Fitting a minibinder to a basic site on arsenate reductase

This site on Psittacicella arsenate reductase posed a problem of balancing charge against packing. Arginines and lysines surrounded a patch of threonines and a leucine, so a binder had to accommodate positive charges, hydroxyl groups and nonpolar surface side by side. All structures and binding effects described here were predicted by computer rather than measured.

Target sequence: MTESITVYGIKTCTTVRLHIKVLKEQGFNVDFHDYLSQGVDKDKFTQALQDLGWDQVINLRARNFATLGAEAKEYFKQLAQTKNHEFDEKGFALVQEQPRIIKRPLVERNGHFQLN

Starting binder, 63 residues: HLSMREMFEQVKQMYEELQDAEFEDDFDDFEKHFEAGKLDEELMKELFEAFKEEYEKRLRKRQ

Predicted starting complex, target first:
């Protein structure tokens, strides 16, 4: 079976685009998922949570996180603090509204997610 | 045809005009890699077009 690599991020993220370029130069067949144009897929996000957890998937130190409302910030901090790996409907809805708070890149390889 | 420096300056102007958190993080990352000499012309063009598209979307949302 051919190994697949999908890199998740945002088109304007230079780090993501460089990561894709490096993987392609290494000979991988790399697909790119842009959260802003393609959305955040529930099944894929659920898998990322199972593999990594809320504490690793959400960038709590990003400027885009800091500009969230106080209630949303506290909600994500609690999900991260408990190291929750389970899908959460409210958390997912907030992520869909502001996908820029997802750590990038997320890399899907062999059906599992990693941060690089 | 814009040079890589001209493309960088246009993205910088977009960032300065909008002054929002979404552009600031992306611009900081872009500037860091550009100043480090890590962007070739092809990647620079791709990033420039992506920034321009996003800038235009943000202007429409301000309406």
């Amino acid at each position: 079976m051919t190994e697949s690599i999908t890199v998740y991020g945002i088109k304007t993220c230079t780090t993501v685009r460089l990561h894709i370029k490096v993987l392609k130069e290494q000979g991988f067949n790399v697909d790119f998922h842009d959260y802003l144009s393609q959305g955040v897929d529930k099944d894929k996000f659920t898998q990322a949570l199972q593999d990594l957890g809320w504490d690793q998937v959400i960038n709590l130190r990003a400027r885009n996180f800091a500009t969230l409302g106080a209630e949303a910030k506290e909600y994500f901090k609690q999900l991260a603090q408990t190291k929750n790996h389970e899908f959460d409907e409210k958390g997912f809805a907030l992520v869909q509204e502001q996908p820029r708070i997802i750590k990038r890149p997320l890399v899907e390889r062999n059906g599992h997610f990693q941060l690089n | 045809h814009l040079s890589m420096r001209e493309m960088f300056e246009q993205v910088k102007q977009m960032y300065e005009e909008l002054q929002d958190a979404e552009f600031e993080d992306d611009f900081d990352d872009f500037e860091k890699h550009f100043e480090a000499g890590k962007l070739d012309e092809e990647l620079m063009k791709e990033l420039f077009e992506a920034f321009k598209e996003e800038y235009e979307k943000r202007l429409r949302k301000r309406q």

The binder faced the site with its second and third helices and the loop between them. Each mutant was compared with the parent sequence, meaning the best design up to that point. Residues below belong to the binder unless marked as the target's.

1. L43F and F51E changed two helix 3 residues: Leu43 had rested against target Arg17 and Leu18, and Phe51 against target Thr12. The mutant was far inferior by the score. Phe43 added target Thr14 to its contacts, and Glu51 still touched Thr12. A crowded ring or a partly buried carboxylate could have been responsible.

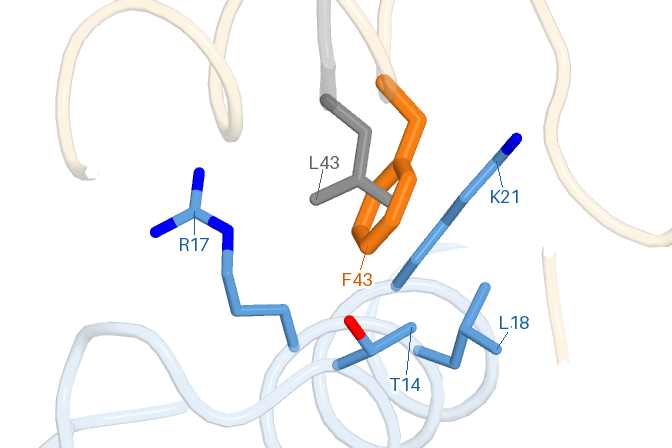
L43F near target Thr14, Arg17, Leu18 and Lys21, with the old side chain gray, the new one orange and target residues blue. Each close-up shows one of several predicted models, with close polar atoms joined by dashes; the description keeps to bonds found in a majority of the models.

2. F30L and H33N lay in helix 2, where Phe30 had grazed target Thr14 and His33 had covered target Thr14, Thr15 and Leu18. The score was essentially unchanged. Leu30 remained peripheral and Asn33 lost only Thr15, suggesting that neither ring was essential.

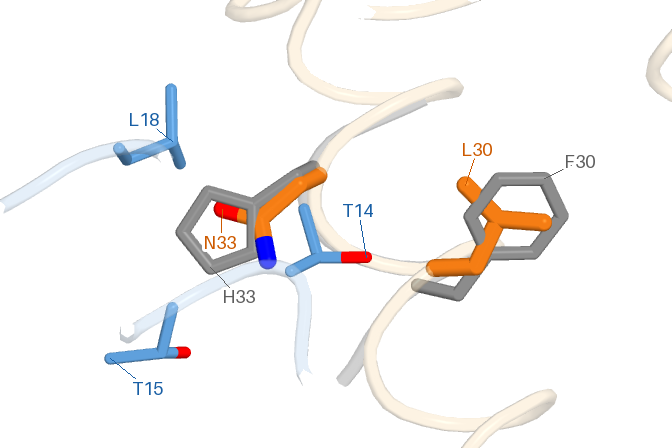
H33N and F30L near target Thr14, Thr15 and Leu18.

3. A21P and E22D altered neighbors. Ala21 had skimmed the target, while Glu22 had touched target Asn64, hydrogen-bonded to Gln98 and paired with Arg100. The mutant tied its parent in silico. Pro21 made no lasting contact, but the shorter Asp22 kept the salt bridge and hydrogen-bonded to Asn64, probably preserving what mattered.

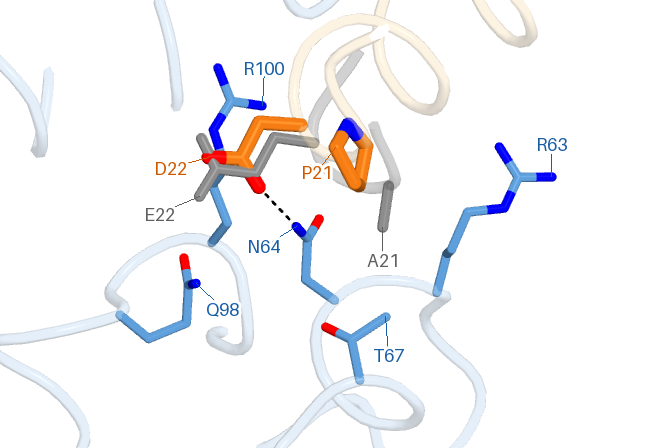
E22D and A21P near target Arg63, Asn64, Thr67, Gln98 and Arg100.

4. A21T and H33W enlarged the marginal Ala21 and the histidine over target Thr14, Thr15 and Leu18. Neither gain nor loss resulted. Thr21 only brushed target Thr67, while Trp33 lay against Thr14 and Leu18 and hydrogen-bonded to Thr15. Position 33 apparently accepted very different sizes.

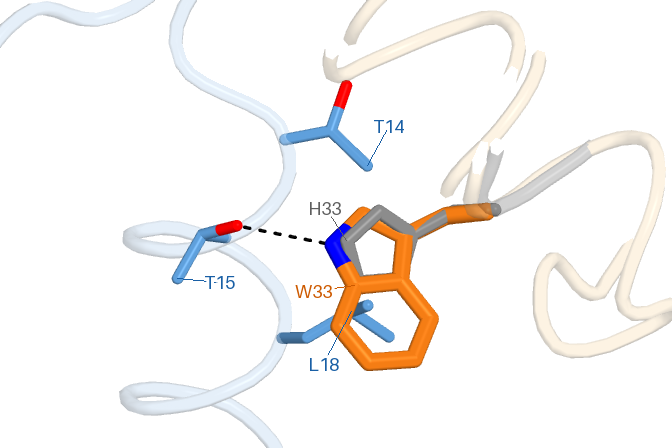
H33W near target Thr14, Thr15 and Leu18.

5. K61A trimmed a lysine near the end of helix 3 that had no persistent target contact. The mutant scored level with the parent sequence. Ala61 also stayed clear of the target, which likely explained the indifference.

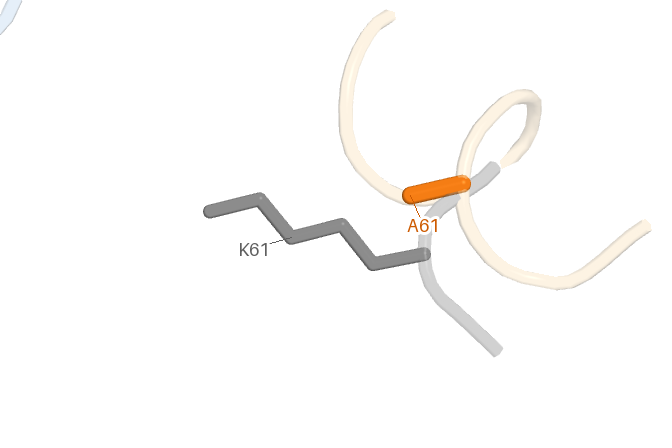
K61A, with no target residue close enough to draw.

6. E54T and Y55F replaced Glu54, a salt-bridge partner of target Arg100, and Tyr55, which lay off the interface. Performance in silico held steady. Thr54 lost the bridge, Phe55 remained away from the target, and Glu53 paired with target Lys11. Arg100 still had Glu22 and Asp26, so a third acid may have been redundant.

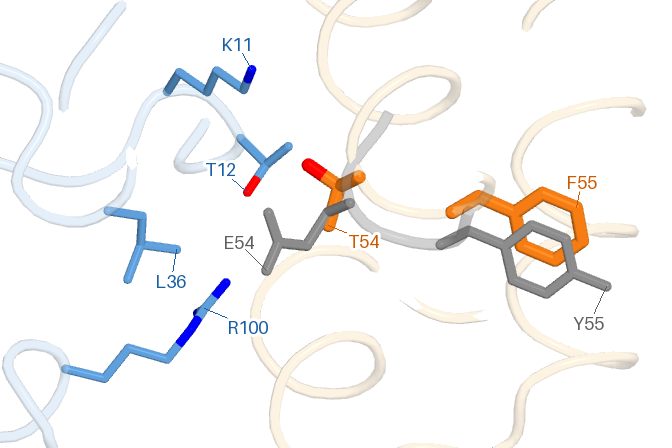
E54T and Y55F near target Lys11, Thr12, Leu36 and Arg100.

7. D25G and D29E changed two helix 2 acids. Asp25 had paired with target Arg63 and hydrogen-bonded to Asn64; Asp29 had hydrogen-bonded to the backbone of target Thr14 and Thr15. The outcome was about even. Gly25 gave up its bonds, but Glu29 kept the backbone contacts, as suits an oxygen acceptor facing amide groups. New hydrogen bonds from Ala21 and Glu22 may have compensated.

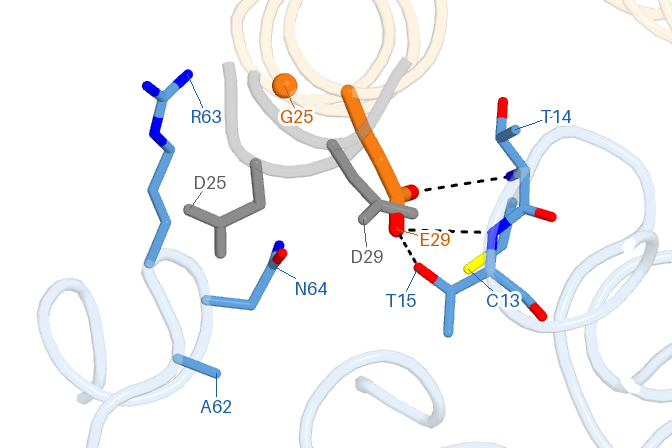
D29E and D25G near target Cys13, Thr14, Thr15, Ala62, Arg63 and Asn64.

8. Y15M and E22D combined a change at Tyr15, in helix 1 away from the target, with shortening of the glutamate that had engaged target Asn64, Gln98 and Arg100. This mutant outperformed its parent in silico and became the parent sequence. Met15 made no regular contact, Asp22 touched only Asn64, and Phe23 settled against target Thr12. These contacts did not explain the gain. E22D had been neutral alongside A21P, but neither edit was tested alone.

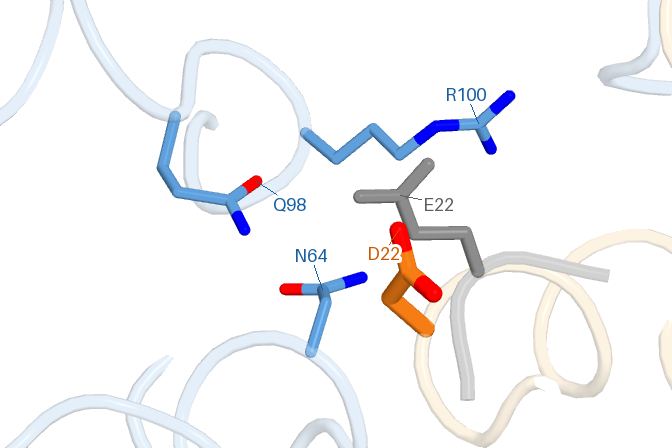
E22D near target Asn64, Gln98 and Arg100.

9. E24Q neutralized Glu24, which had met target Arg63 through a salt bridge and a backbone hydrogen bond. By the score, the mutant was inferior. Gln24 kept the hydrogen bond and lay against Arg63, but the bridge vanished, and Phe23 left target Thr12. Lost charge pairing may have contributed, though it need not have been the whole cause.

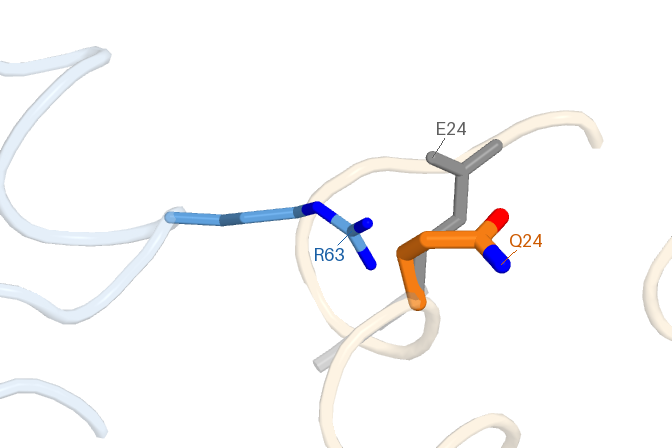
E24Q near target Arg63.

10. F23Y and D26S changed two residues touching target Thr12; Asp26 had also bridged target Arg100 and Arg104. The mutant underperformed in silico. Tyr23 left Thr12, while Ser26 kept its hydrogen bond there but engaged neither arginine. Either loss could have mattered.

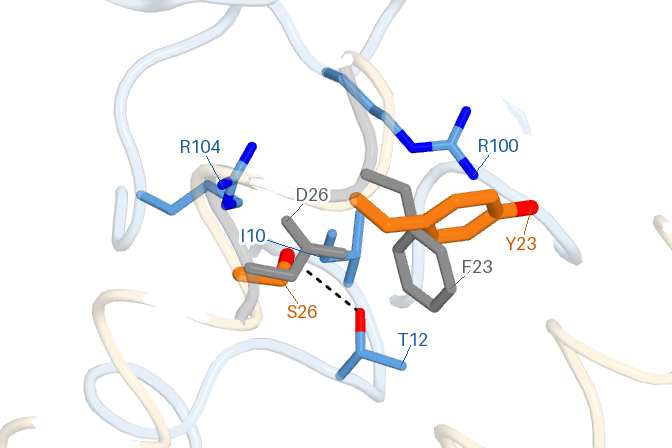
D26S and F23Y near target Ile10, Thr12, Arg100 and Arg104.

11. E24R and D26E reversed the charge facing target Arg63 and lengthened the acid serving target Thr12, Arg100 and Arg104. The score hardly moved. Arg24 lay along Arg63, while Glu26 kept both bridges and added packing on target Ile10 and Arg100. An acid at 24 was thus dispensable here, perhaps because Glu26 made up the difference.

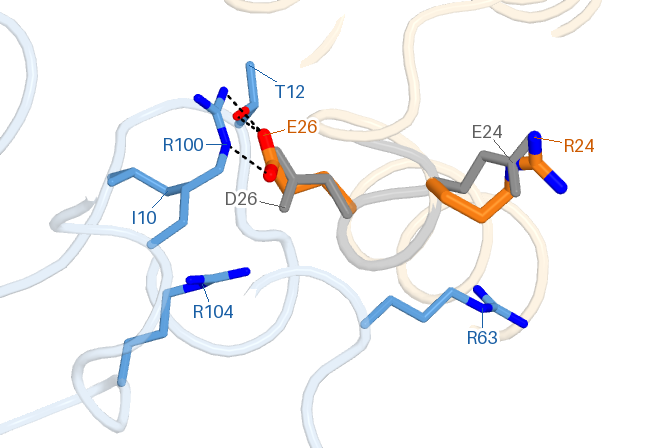
D26E and E24R near target Ile10, Thr12, Arg63, Arg100 and Arg104.

12. D25W and E46Y put aromatic rings in place of acids that had paired with target Arg63 and Arg17, respectively. The mutant matched the parent sequence in silico. Trp25 spread over target Arg63, Asn64 and Thr67, and Tyr46 both packed and hydrogen-bonded with Arg17. Arginine offers a flat face and an aliphatic stem, so packing plausibly substituted for charge pairing.

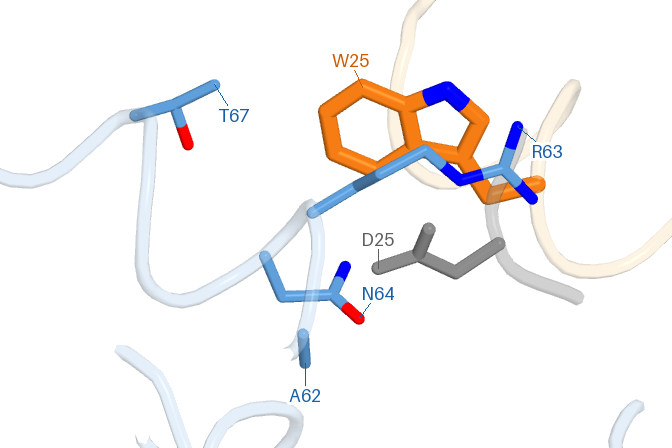
D25W near target Ala62, Arg63, Asn64 and Thr67.

13. D26N swapped in an amide for the carboxylate that had contacted target Thr12, Arg100 and Arg104. The result was inferior by the score. Asn26 hydrogen-bonded to Thr12 and Arg104 but formed no salt bridges. With shape nearly unchanged, the charge seemed important for a side chain this short.

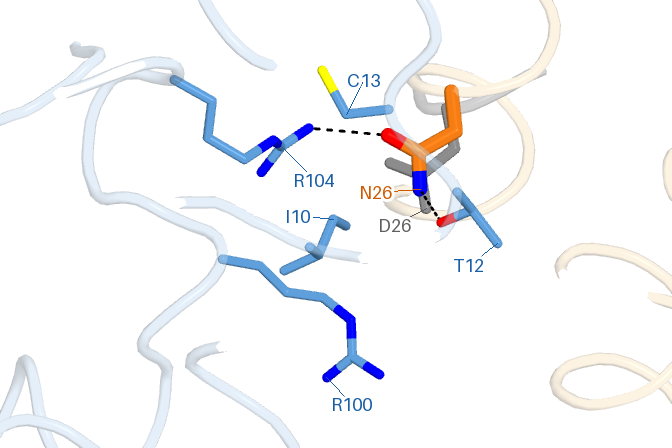
D26N near target Ile10, Thr12, Cys13, Arg100 and Arg104.

14. D26H and D29Q removed the acid between the two target arginines and the acid at the backbone of target Thr14 and Thr15. No clear difference emerged. His26 hydrogen-bonded to target Thr12 and Arg104 and, like Glu26, reached Ile10. Gln29 kept the backbone bonds, and Asp22 paired with target Arg100. Extra packing and that bridge may have offset the missing charges.

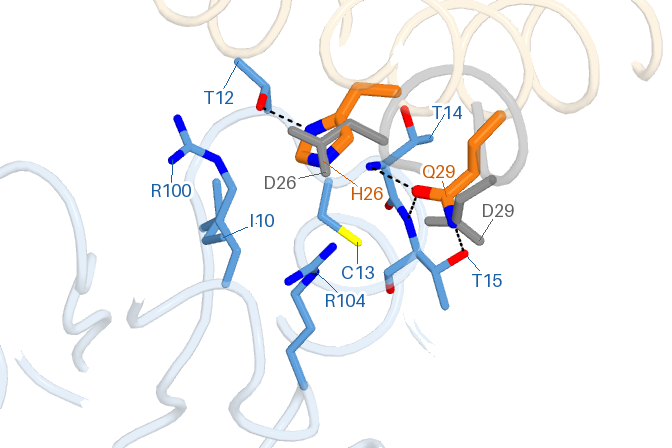
D26H and D29Q near target Ile10, Thr12, Cys13, Thr14, Thr15, Arg100 and Arg104.

15. F23N and L43S made polar the residues that had leaned on target Thr12 and on target Arg17 and Leu18, respectively. In silico, the mutant underperformed. Asn23 merely grazed target Arg100, and Ser43 traded its packing for a hydrogen bond to target Lys21, probably a poor exchange.

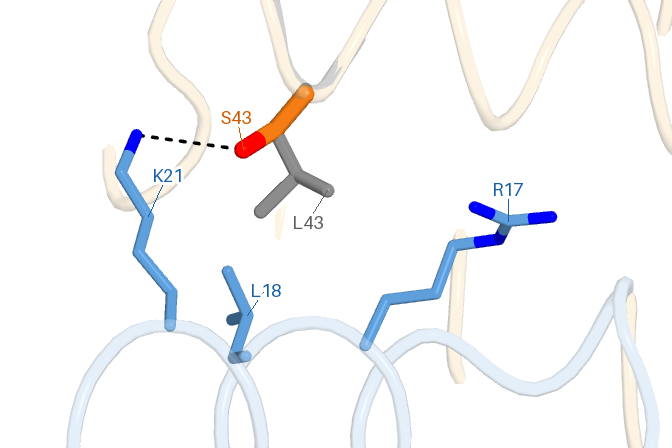
L43S near target Arg17, Leu18 and Lys21.

16. F23S and L43W revisited those positions, shrinking the ring at target Thr12 and enlarging the leucine at target Arg17 and Leu18. The mutant underperformed by a wide margin in silico. Ser23 lost contact, and Trp43 touched Arg17 and target Lys21 but missed Leu18. Leucine's size seemed to suit position 43, although every replacement there had come with a second edit.

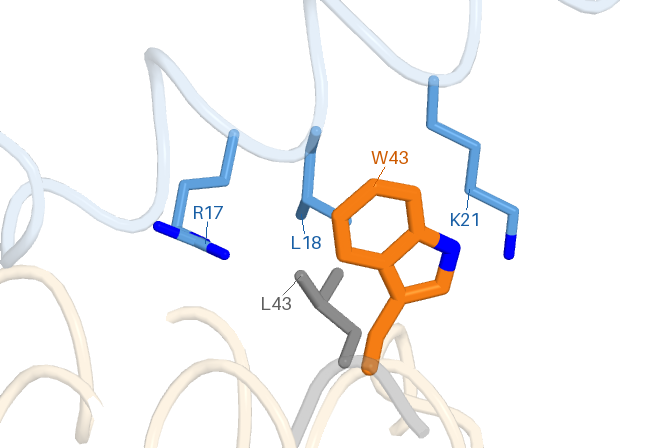
L43W near target Arg17, Leu18 and Lys21.

17. E46I replaced the helix 3 glutamate that had formed a salt bridge with target Arg17. The mutant proved superior by the score and became the parent sequence. Ile46 packed against Arg17 beside Leu43 and Leu47, and Asp22 paired with target Arg100. Extending that nonpolar cluster was probably worth more than an exposed ion pair; tyrosine, tried with D25W, had only broken even.

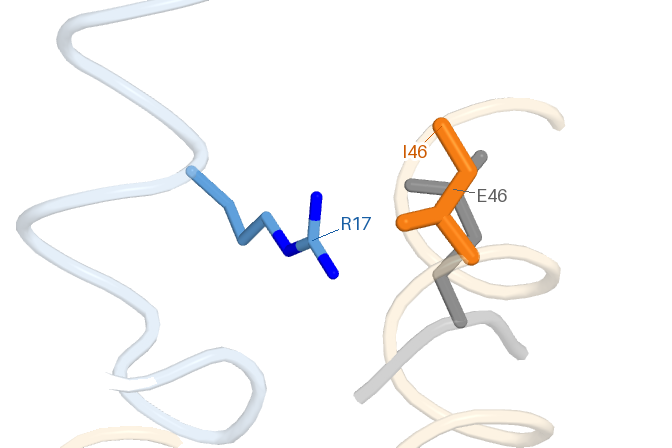
E46I near target Arg17.

The best design carried Y15M, E22D and E46I. It was far superior to the starting binder by the score, and its interface was predicted with confidence.

Final binder: HLSMREMFEQVKQMMEELQDADFEDDFDDFEKHFEAGKLDEELMKILFEAFKEEYEKRLRKRQ

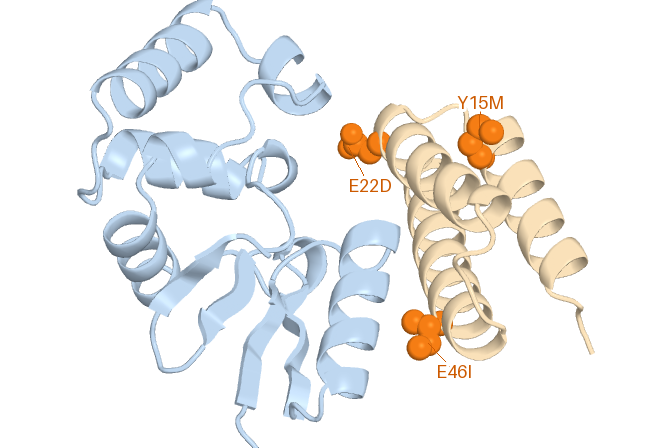
The final complex, with the target pale blue, the binder pale orange and side chains that differ from the start as orange spheres.

The predictions favored a nonpolar cluster of Leu39, Leu43, Ile46 and Leu47 over target Thr14, Arg17 and Leu18, with Ala50 and Phe51 at target Thr12. In helix 2, they favored an acid at 26 facing target Thr12 and Arg100, supported by Asp22, and a hydrogen-bond acceptor at 29 for the backbone of target Thr14 and Thr15. Glu24 appeared worth keeping, while positions 21, 25, 30, 33, 54, 55 and 61 tolerated the changes tried.

The single edits to avoid were D26N and E24Q. With less certainty, because the edits came in pairs, the predictions also disfavored serine at 26, aromatic or small polar residues at 43, an acid at 51, and replacing Phe23. Overall, they favored acids near target Arg100 but nonpolar packing along target Arg17.